Side-chain swaps in a minibinder against a Vibrio cyclophilin TM1367-like protein

The target was a cyclophilin TM1367-like domain-containing protein from an unclassified Vibrio.

Target sequence, possibly one domain of the protein: MEVIEVKVGTITLDIQLNESDTASELLSELPIRSRVRRWGDEIYFPTQIDMDVSADAQEIVEVGDVAFWPPDQALCLFFGPTPCSNDGKPQAASAVNVVGKLLGDVTSLARVTDNSQVEVRLKT

Starting sequence of the 93-residue minibinder: QKLKFKFKNGNFSFNFTKDTVPTLLEFAKYFEDPAVKKKLEDLILEMAEVAKERDPEKIKEFIEELEEMAKGVSPNDSMIVLAIMAKIMKALQ

A model of the two together, with the target as the first chain:
């Protein structure tokens, strides 16, 4: 399983990728540079990843999940409830392909503001 | 950025239930702009009437109209439109 790095503003966290096809596609598209949007305790940003919704895609995910949202080709980092959450667990606006998990202190992402710069890259 | 939508000729599955439209309308509450909310609610109701005809070309026209709407609104509202489109496309599967 590959480990990659995400930097959002001054915050740096590792992502442990799973073995999904979507995770493999994400890996092949690195590096990614963009700006995040915030939606409750989620940040997301567009990518060039071109994958369909997977058969095991989910709307309700876990804190620390990293997932791909096909409708806008967005990579999503979940660190708490979103506006559509019902029970305190993160909930995406529609089904997402989970590609990995954030390692380290995911609560640090609560300080990220809308339109912050983001980079996702291979670790060197 | 755009959704991929694929019609299967002669093999449509309309999984619309009595709860499909109310669920879509409830999700519209996450819009920030009330005018966008109202326009989308009206489109959902119109789509529900057209869907009774099971005409793929009319449904395609509504999907295209939603795609265009997503381009002309705020990032938050664009995300909500795209989520609603994804829910509609799942119901057509």

All structures and binding outcomes below were computed, not measured.

Trial 1 examined Q1W, Y30F, A83Q and A86M, and the predicted call was greatly reduced binding. In the starting binder, loop residue Q1 had rested against target D72, Y30 in helix 1 against target P83 and C84, and A83 in helix 4 against target A93. Binder A86, also in helix 4, had only grazed target P71 and S94. The variant could not be placed reliably, and no single swap could be blamed. The starting design remained the template, the best design so far and the basis for the next swaps.

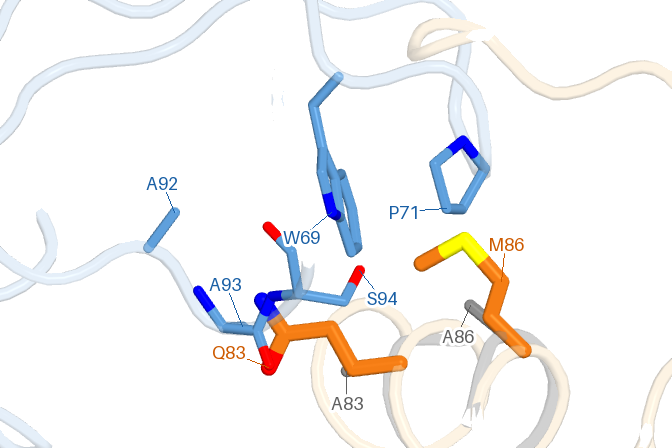
A83Q and A86M laid onto the earlier pose near target W69, P71, A93 and S94, with old side chains gray, new ones orange and target residues blue. Throughout, dashed lines are the polar contacts of just the one model drawn; only those that persist from model to model count as bonds in the text.

With K4F, Y30E, L82A and A86M in trial 2, the binder was predicted to rank far below the template. The swaps removed a loop lysine that had formed a salt bridge with target D50 and shortened a helix 4 leucine that had lain against target W69, P71 and D72. Either loss could have mattered, but no dependable complex emerged.

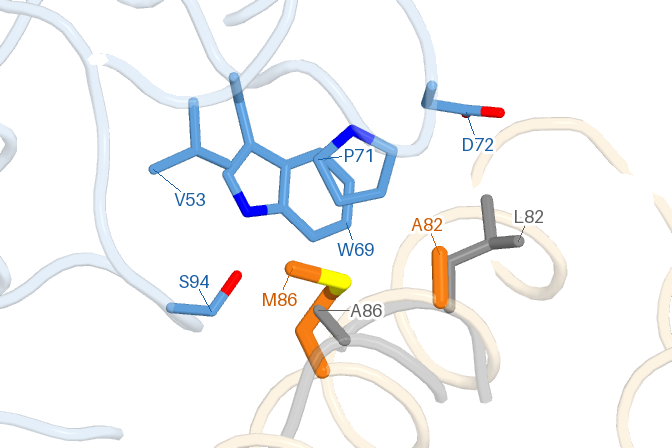
L82A and A86M beside target W69, P71, D72 and S94.

After M79A alone in trial 3, the computed affinity was much lower. The methionine in helix 4 had packed against W39 and W69 on the target's strands, and without it the binder had no clear binding position. Alanine was probably too short to cover these tryptophans.

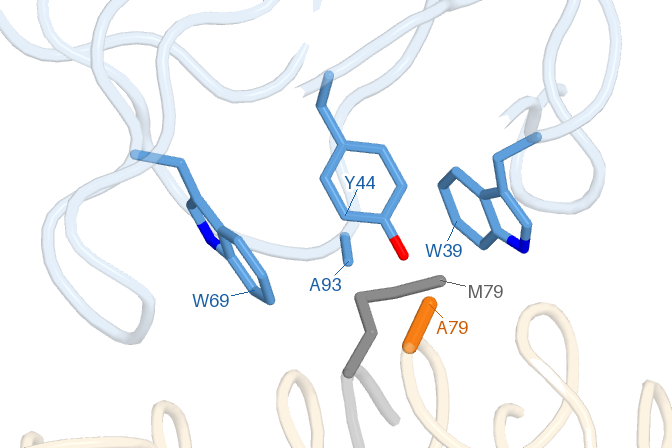
M79A beside target W39, Y44 and W69.

In trial 4, P75I, M79R, I80V and A86K yielded a far looser predicted binder. All four lay in helix 4, where P75 had met target R37 and I80 had brushed target W39. Two positive charges and the loss of a proline came together, and without a trustworthy pose their effects could not be separated.

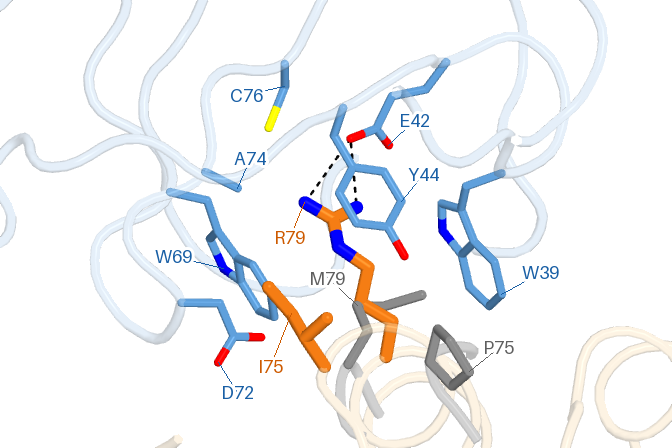
M79R and P75I near target W39, E42, Y44 and W69.

Under Y30L in trial 5, interaction with the target was predicted to be favoured. Leucine kept the tyrosine's contacts with target loop residues P83 and C84. Elsewhere, binder N76 gained a hydrogen bond to target W39, and binder M79 reached target Y44. The smaller nonpolar side chain on helix 1 may have let helix 4 settle more closely against the strands. This variant became the template.

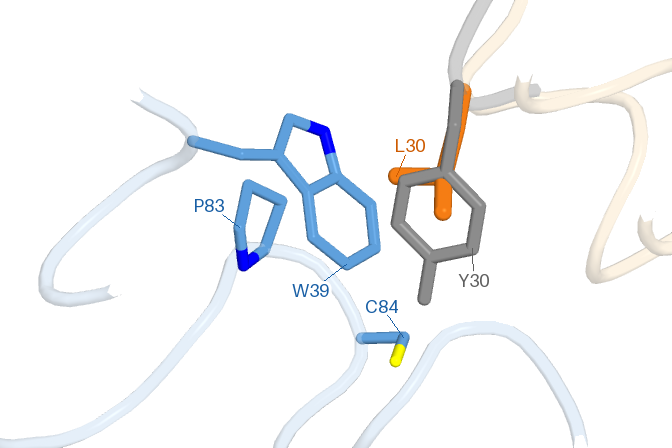
Y30L beside target W39, P83 and C84.

Trial 6 examined M79R alone, and the predicted call was essentially unchanged binding. Arginine lay against target W39, Y44 and W69 as methionine had, and added a salt bridge to target E42. Binder N76 traded its hydrogen bond to target W39 for bonds to target Y44 and the R38 backbone, while binder F27 lost contact with target C84. The cost of partly burying a charge may have offset the new pairing. The swap was not retained.

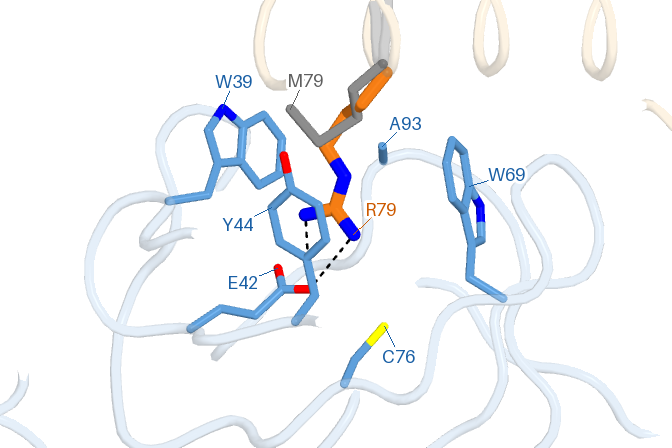
M79R among target W39, E42, Y44 and W69.

With L3D, K4Q, F27D and L30I in trial 7, the modelled binder ranked far below the template. The two loop residues had contributed little contact, whereas F27 and L30 in helix 1 had together covered target P83, C84 and A93. Aspartate would be expected to suit that nonpolar patch poorly, although the variant's placement was too uncertain to confirm this.

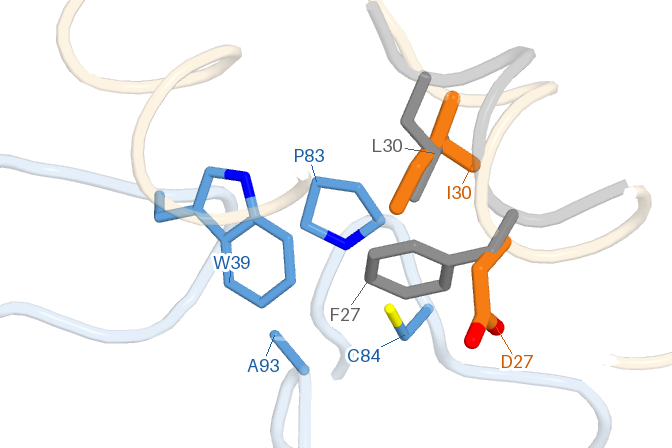
L30I and F27D near target P83, C84 and A93.

After K4R, F5Y, M79L and K87R in trial 8, the predicted affinity was lower. In the binder's loop, R4 gained a salt bridge to target D50 and a hydrogen bond to the backbone of target M51, and Y5 met target V53 and P71. Binder L79 and R87 kept the partners of the residues they replaced. The contacts therefore did not explain the decline.

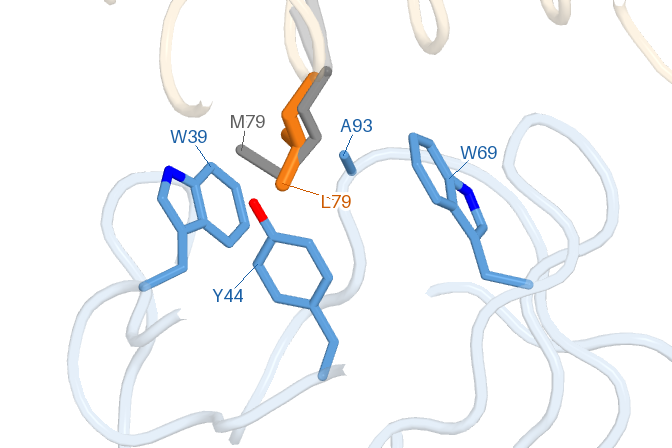
M79L beside target W39, Y44 and W69.

In trial 9, L3Y, L30Y, K37R and A86S yielded a looser binder in the prediction. Binder Y3 in the loop and R37 in helix 2 made no lasting contact, and S86 stayed as marginal as the alanine. The restored Y30 still met target P83 and C84, but the hydrogen bond from binder N76 to target W39 disappeared. This was consistent with undoing trial 5, though the other swaps may have contributed.

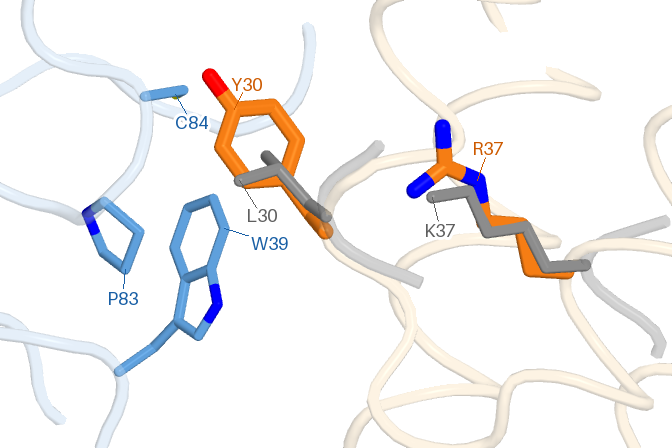
L30Y and K37R, with target W39, P83 and C84.

Under K4R, F27Y, L82W and A83L in trial 10, the computed interaction was strongly disfavoured. Three swaps enlarged side chains already in contact: binder F27 with target C84 and A93, binder L82 with target W69, P71 and D72, and binder A83 with target A93. Crowding was a plausible cause, but there was no reliable structure to show it.

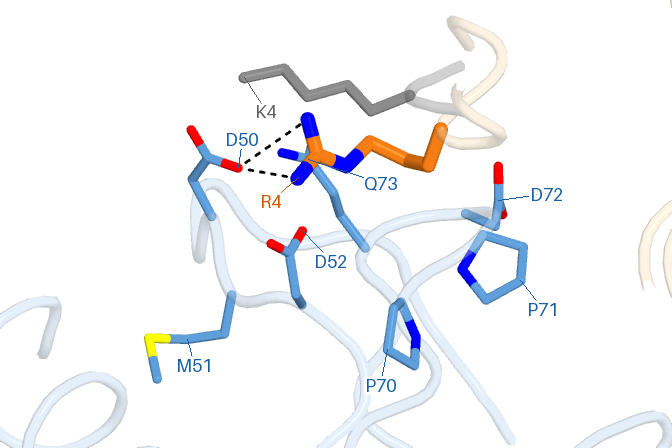
K4R near target D50, M51, D52 and P70.

Trial 11 examined A86Q, and the predicted call was reduced binding. Where alanine had scarcely reached target P71 and S94, glutamine pressed against both and formed hydrogen bonds to target S94 and the A95 backbone. These added contacts did not account for the result, and may not have repaid the cost of confining and dehydrating a flexible polar side chain.

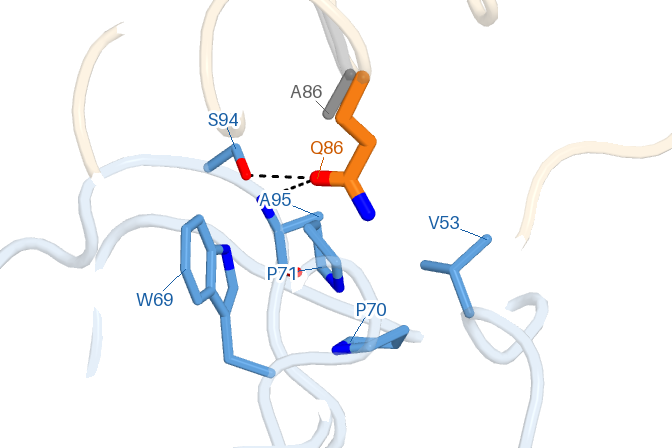
A86Q beside target P71, S94 and A95.

With A86I in trial 12, the binder was expected to rank far below the template. The light contact with target P71 and S94 gave way to a complex that could not be modelled with confidence. Taken with glutamine, this suggested limited room at position 86, with a stiff, branched side chain harder to accommodate than a flexible one.

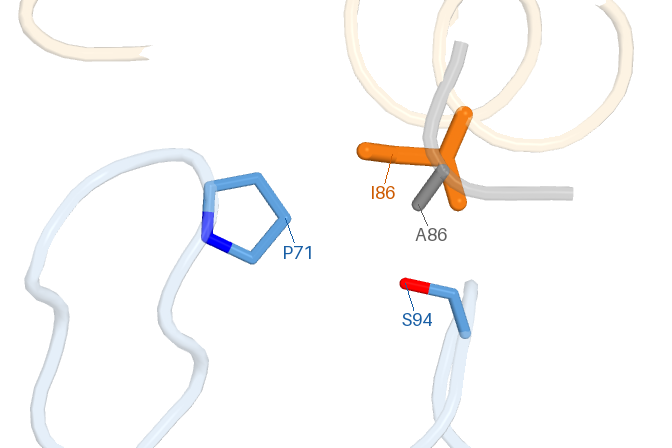
A86I beside target P71 and S94.

After F27I, I80D, A83D and A86L in trial 13, the predicted affinity was much lower. Aspartates replaced helix 4 residues that had faced target W39 and A93, neither of which offers a positive charge, and position 86 was again enlarged. Unpaired charge and crowding were both possible causes, as the binding geometry was unresolved.

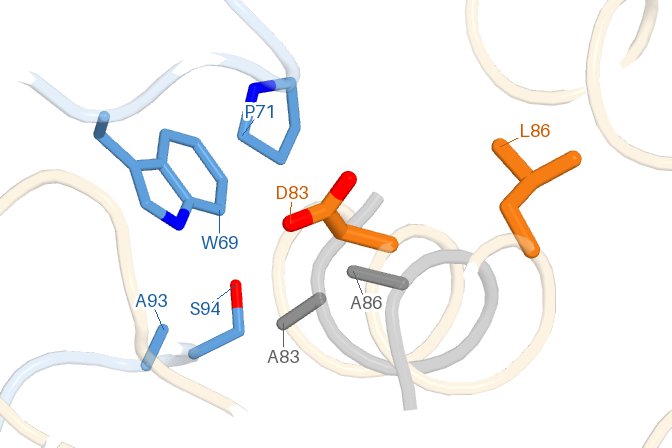
A83D and A86L laid onto the earlier pose near target W69, P71, A93 and S94.

In trial 14, L82A alone yielded a far looser predicted binder. Alanine still touched target W69 but no longer reached P71 and D72 in the adjoining loop, and binder M79 lost target Y44. A new salt bridge from binder K6 to target D52 did not make up the difference. Leucine's length appeared necessary to span strand and loop.

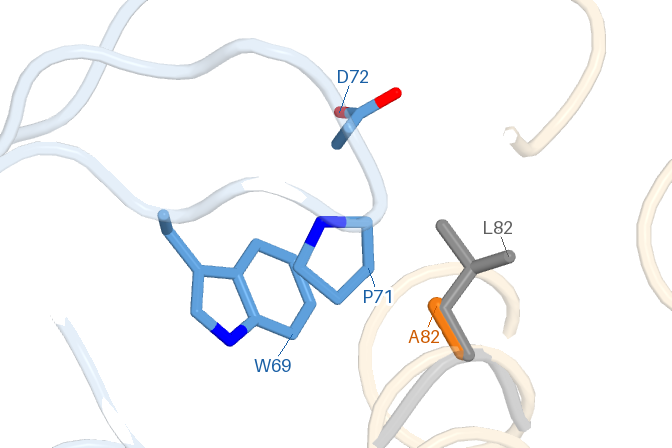
L82A beside target W69, P71 and D72.

Under F5L, F27Q, M79R and A83G in trial 15, the modelled interaction was favoured. Binder Q27 replaced the phenylalanine's packing with a hydrogen bond to the backbone of target A93. Binder K87 gave up its own bond to that backbone and lay against target S94. Binder R79 again paired with target E42 amid the aromatic residues, G83 only skimmed the surface, and loop position 5 still had no steady partner. Because M79R alone had been neutral, the gain probably needed at least one companion swap, but none was isolated. All four were carried into the new template.

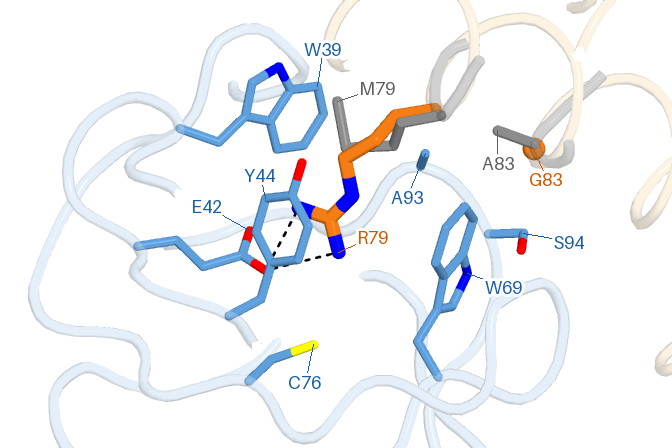
M79R and A83G near target W39, E42, Y44, W69 and A93.

Trial 16 examined I80E, and the predicted call was sharply reduced binding. The isoleucine had made only glancing contact with target W39 and C84, yet the variant found no convincing position on the target. Lost contact alone hardly explained this. A charge may have been poorly tolerated beside those nonpolar residues, or may have disturbed the binder's own packing.

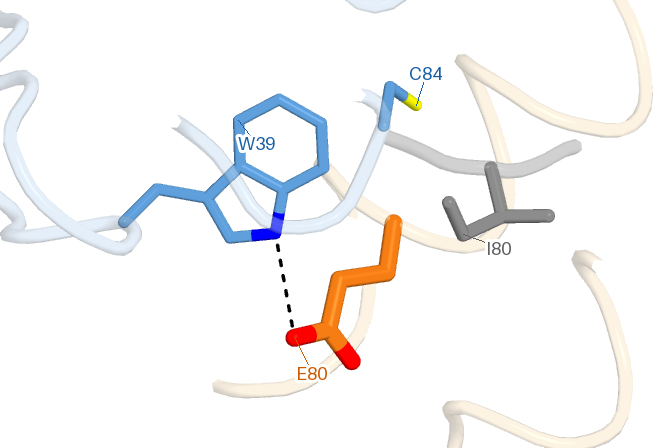
I80E beside target W39 and C84.

With K71E in trial 17, the binder was predicted to rank alongside the template. Neither lysine nor glutamate at this helix 3 position engaged the target consistently, which probably explained why reversing the charge mattered so little. The template was kept.

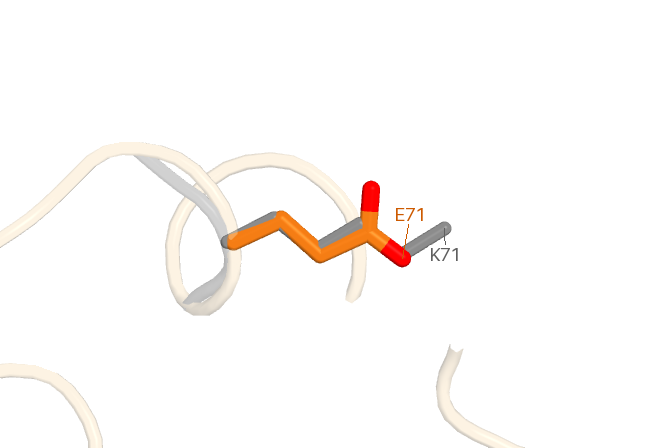
K71E, with no target residue near enough to be drawn.

After A86Q in trial 18, now on the updated template, the computed affinity was lower. Glutamine again lay against target P71 and S94 and formed a hydrogen bond to the serine, this time without the bond to target A95. As in trial 11, more contact brought no benefit, and alanine was retained.

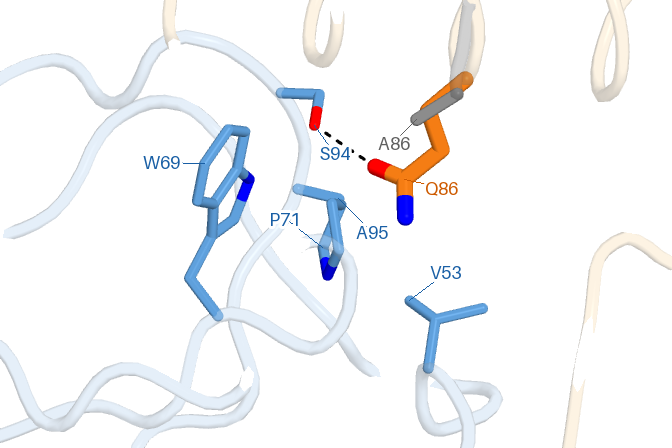
A86Q near target W69, P71, S94 and A95.

The best design was the template from trial 15, which carried F5L, F27Q, Y30L, M79R and A83G. It was predicted to bind far better than the starting design, and its interface was modelled with confidence.

Final sequence: QKLKLKFKNGNFSFNFTKDTVPTLLEQAKLFEDPAVKKKLEDLILEMAEVAKERDPEKIKEFIEELEEMAKGVSPNDSRIVLGIMAKIMKALQ

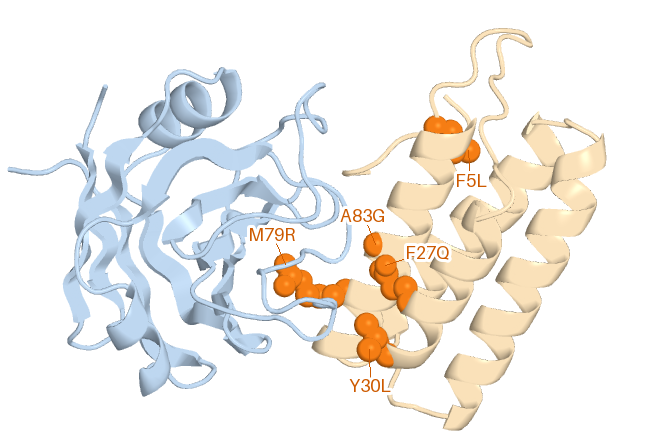
The whole final complex, with the target pale blue, the binder pale orange and side chains that differ from the start as orange spheres.

Overall, the predictions favoured an interface carried by helix 4 of the binder. Position 79 called for a long side chain across target W39, Y44 and W69, either methionine or an arginine that also paired with target E42. Position 82 called for leucine's reach from target W69 to the loop at D72. Around these in the best design, binder P75 rested on target R37, binder N76 formed a hydrogen bond to target W39, and binder K87 and K6 formed salt bridges with target E59 and D52, respectively. On helix 1, leucine was preferred to tyrosine at position 30 beside target C84. Glutamine at binder position 27 and glycine at 83, both near target A93, were supported only as part of a combination.

The predictions disfavoured trimming binder position 79 or 82 to alanine, placing glutamate at 80, and enlarging A86, even when the larger residue added hydrogen bonds. Larger residues at 83 appeared only in combinations that fared badly. The favoured pattern was thus long side chains against the target's aromatic strand residues and small ones facing its loops around A93 and S94.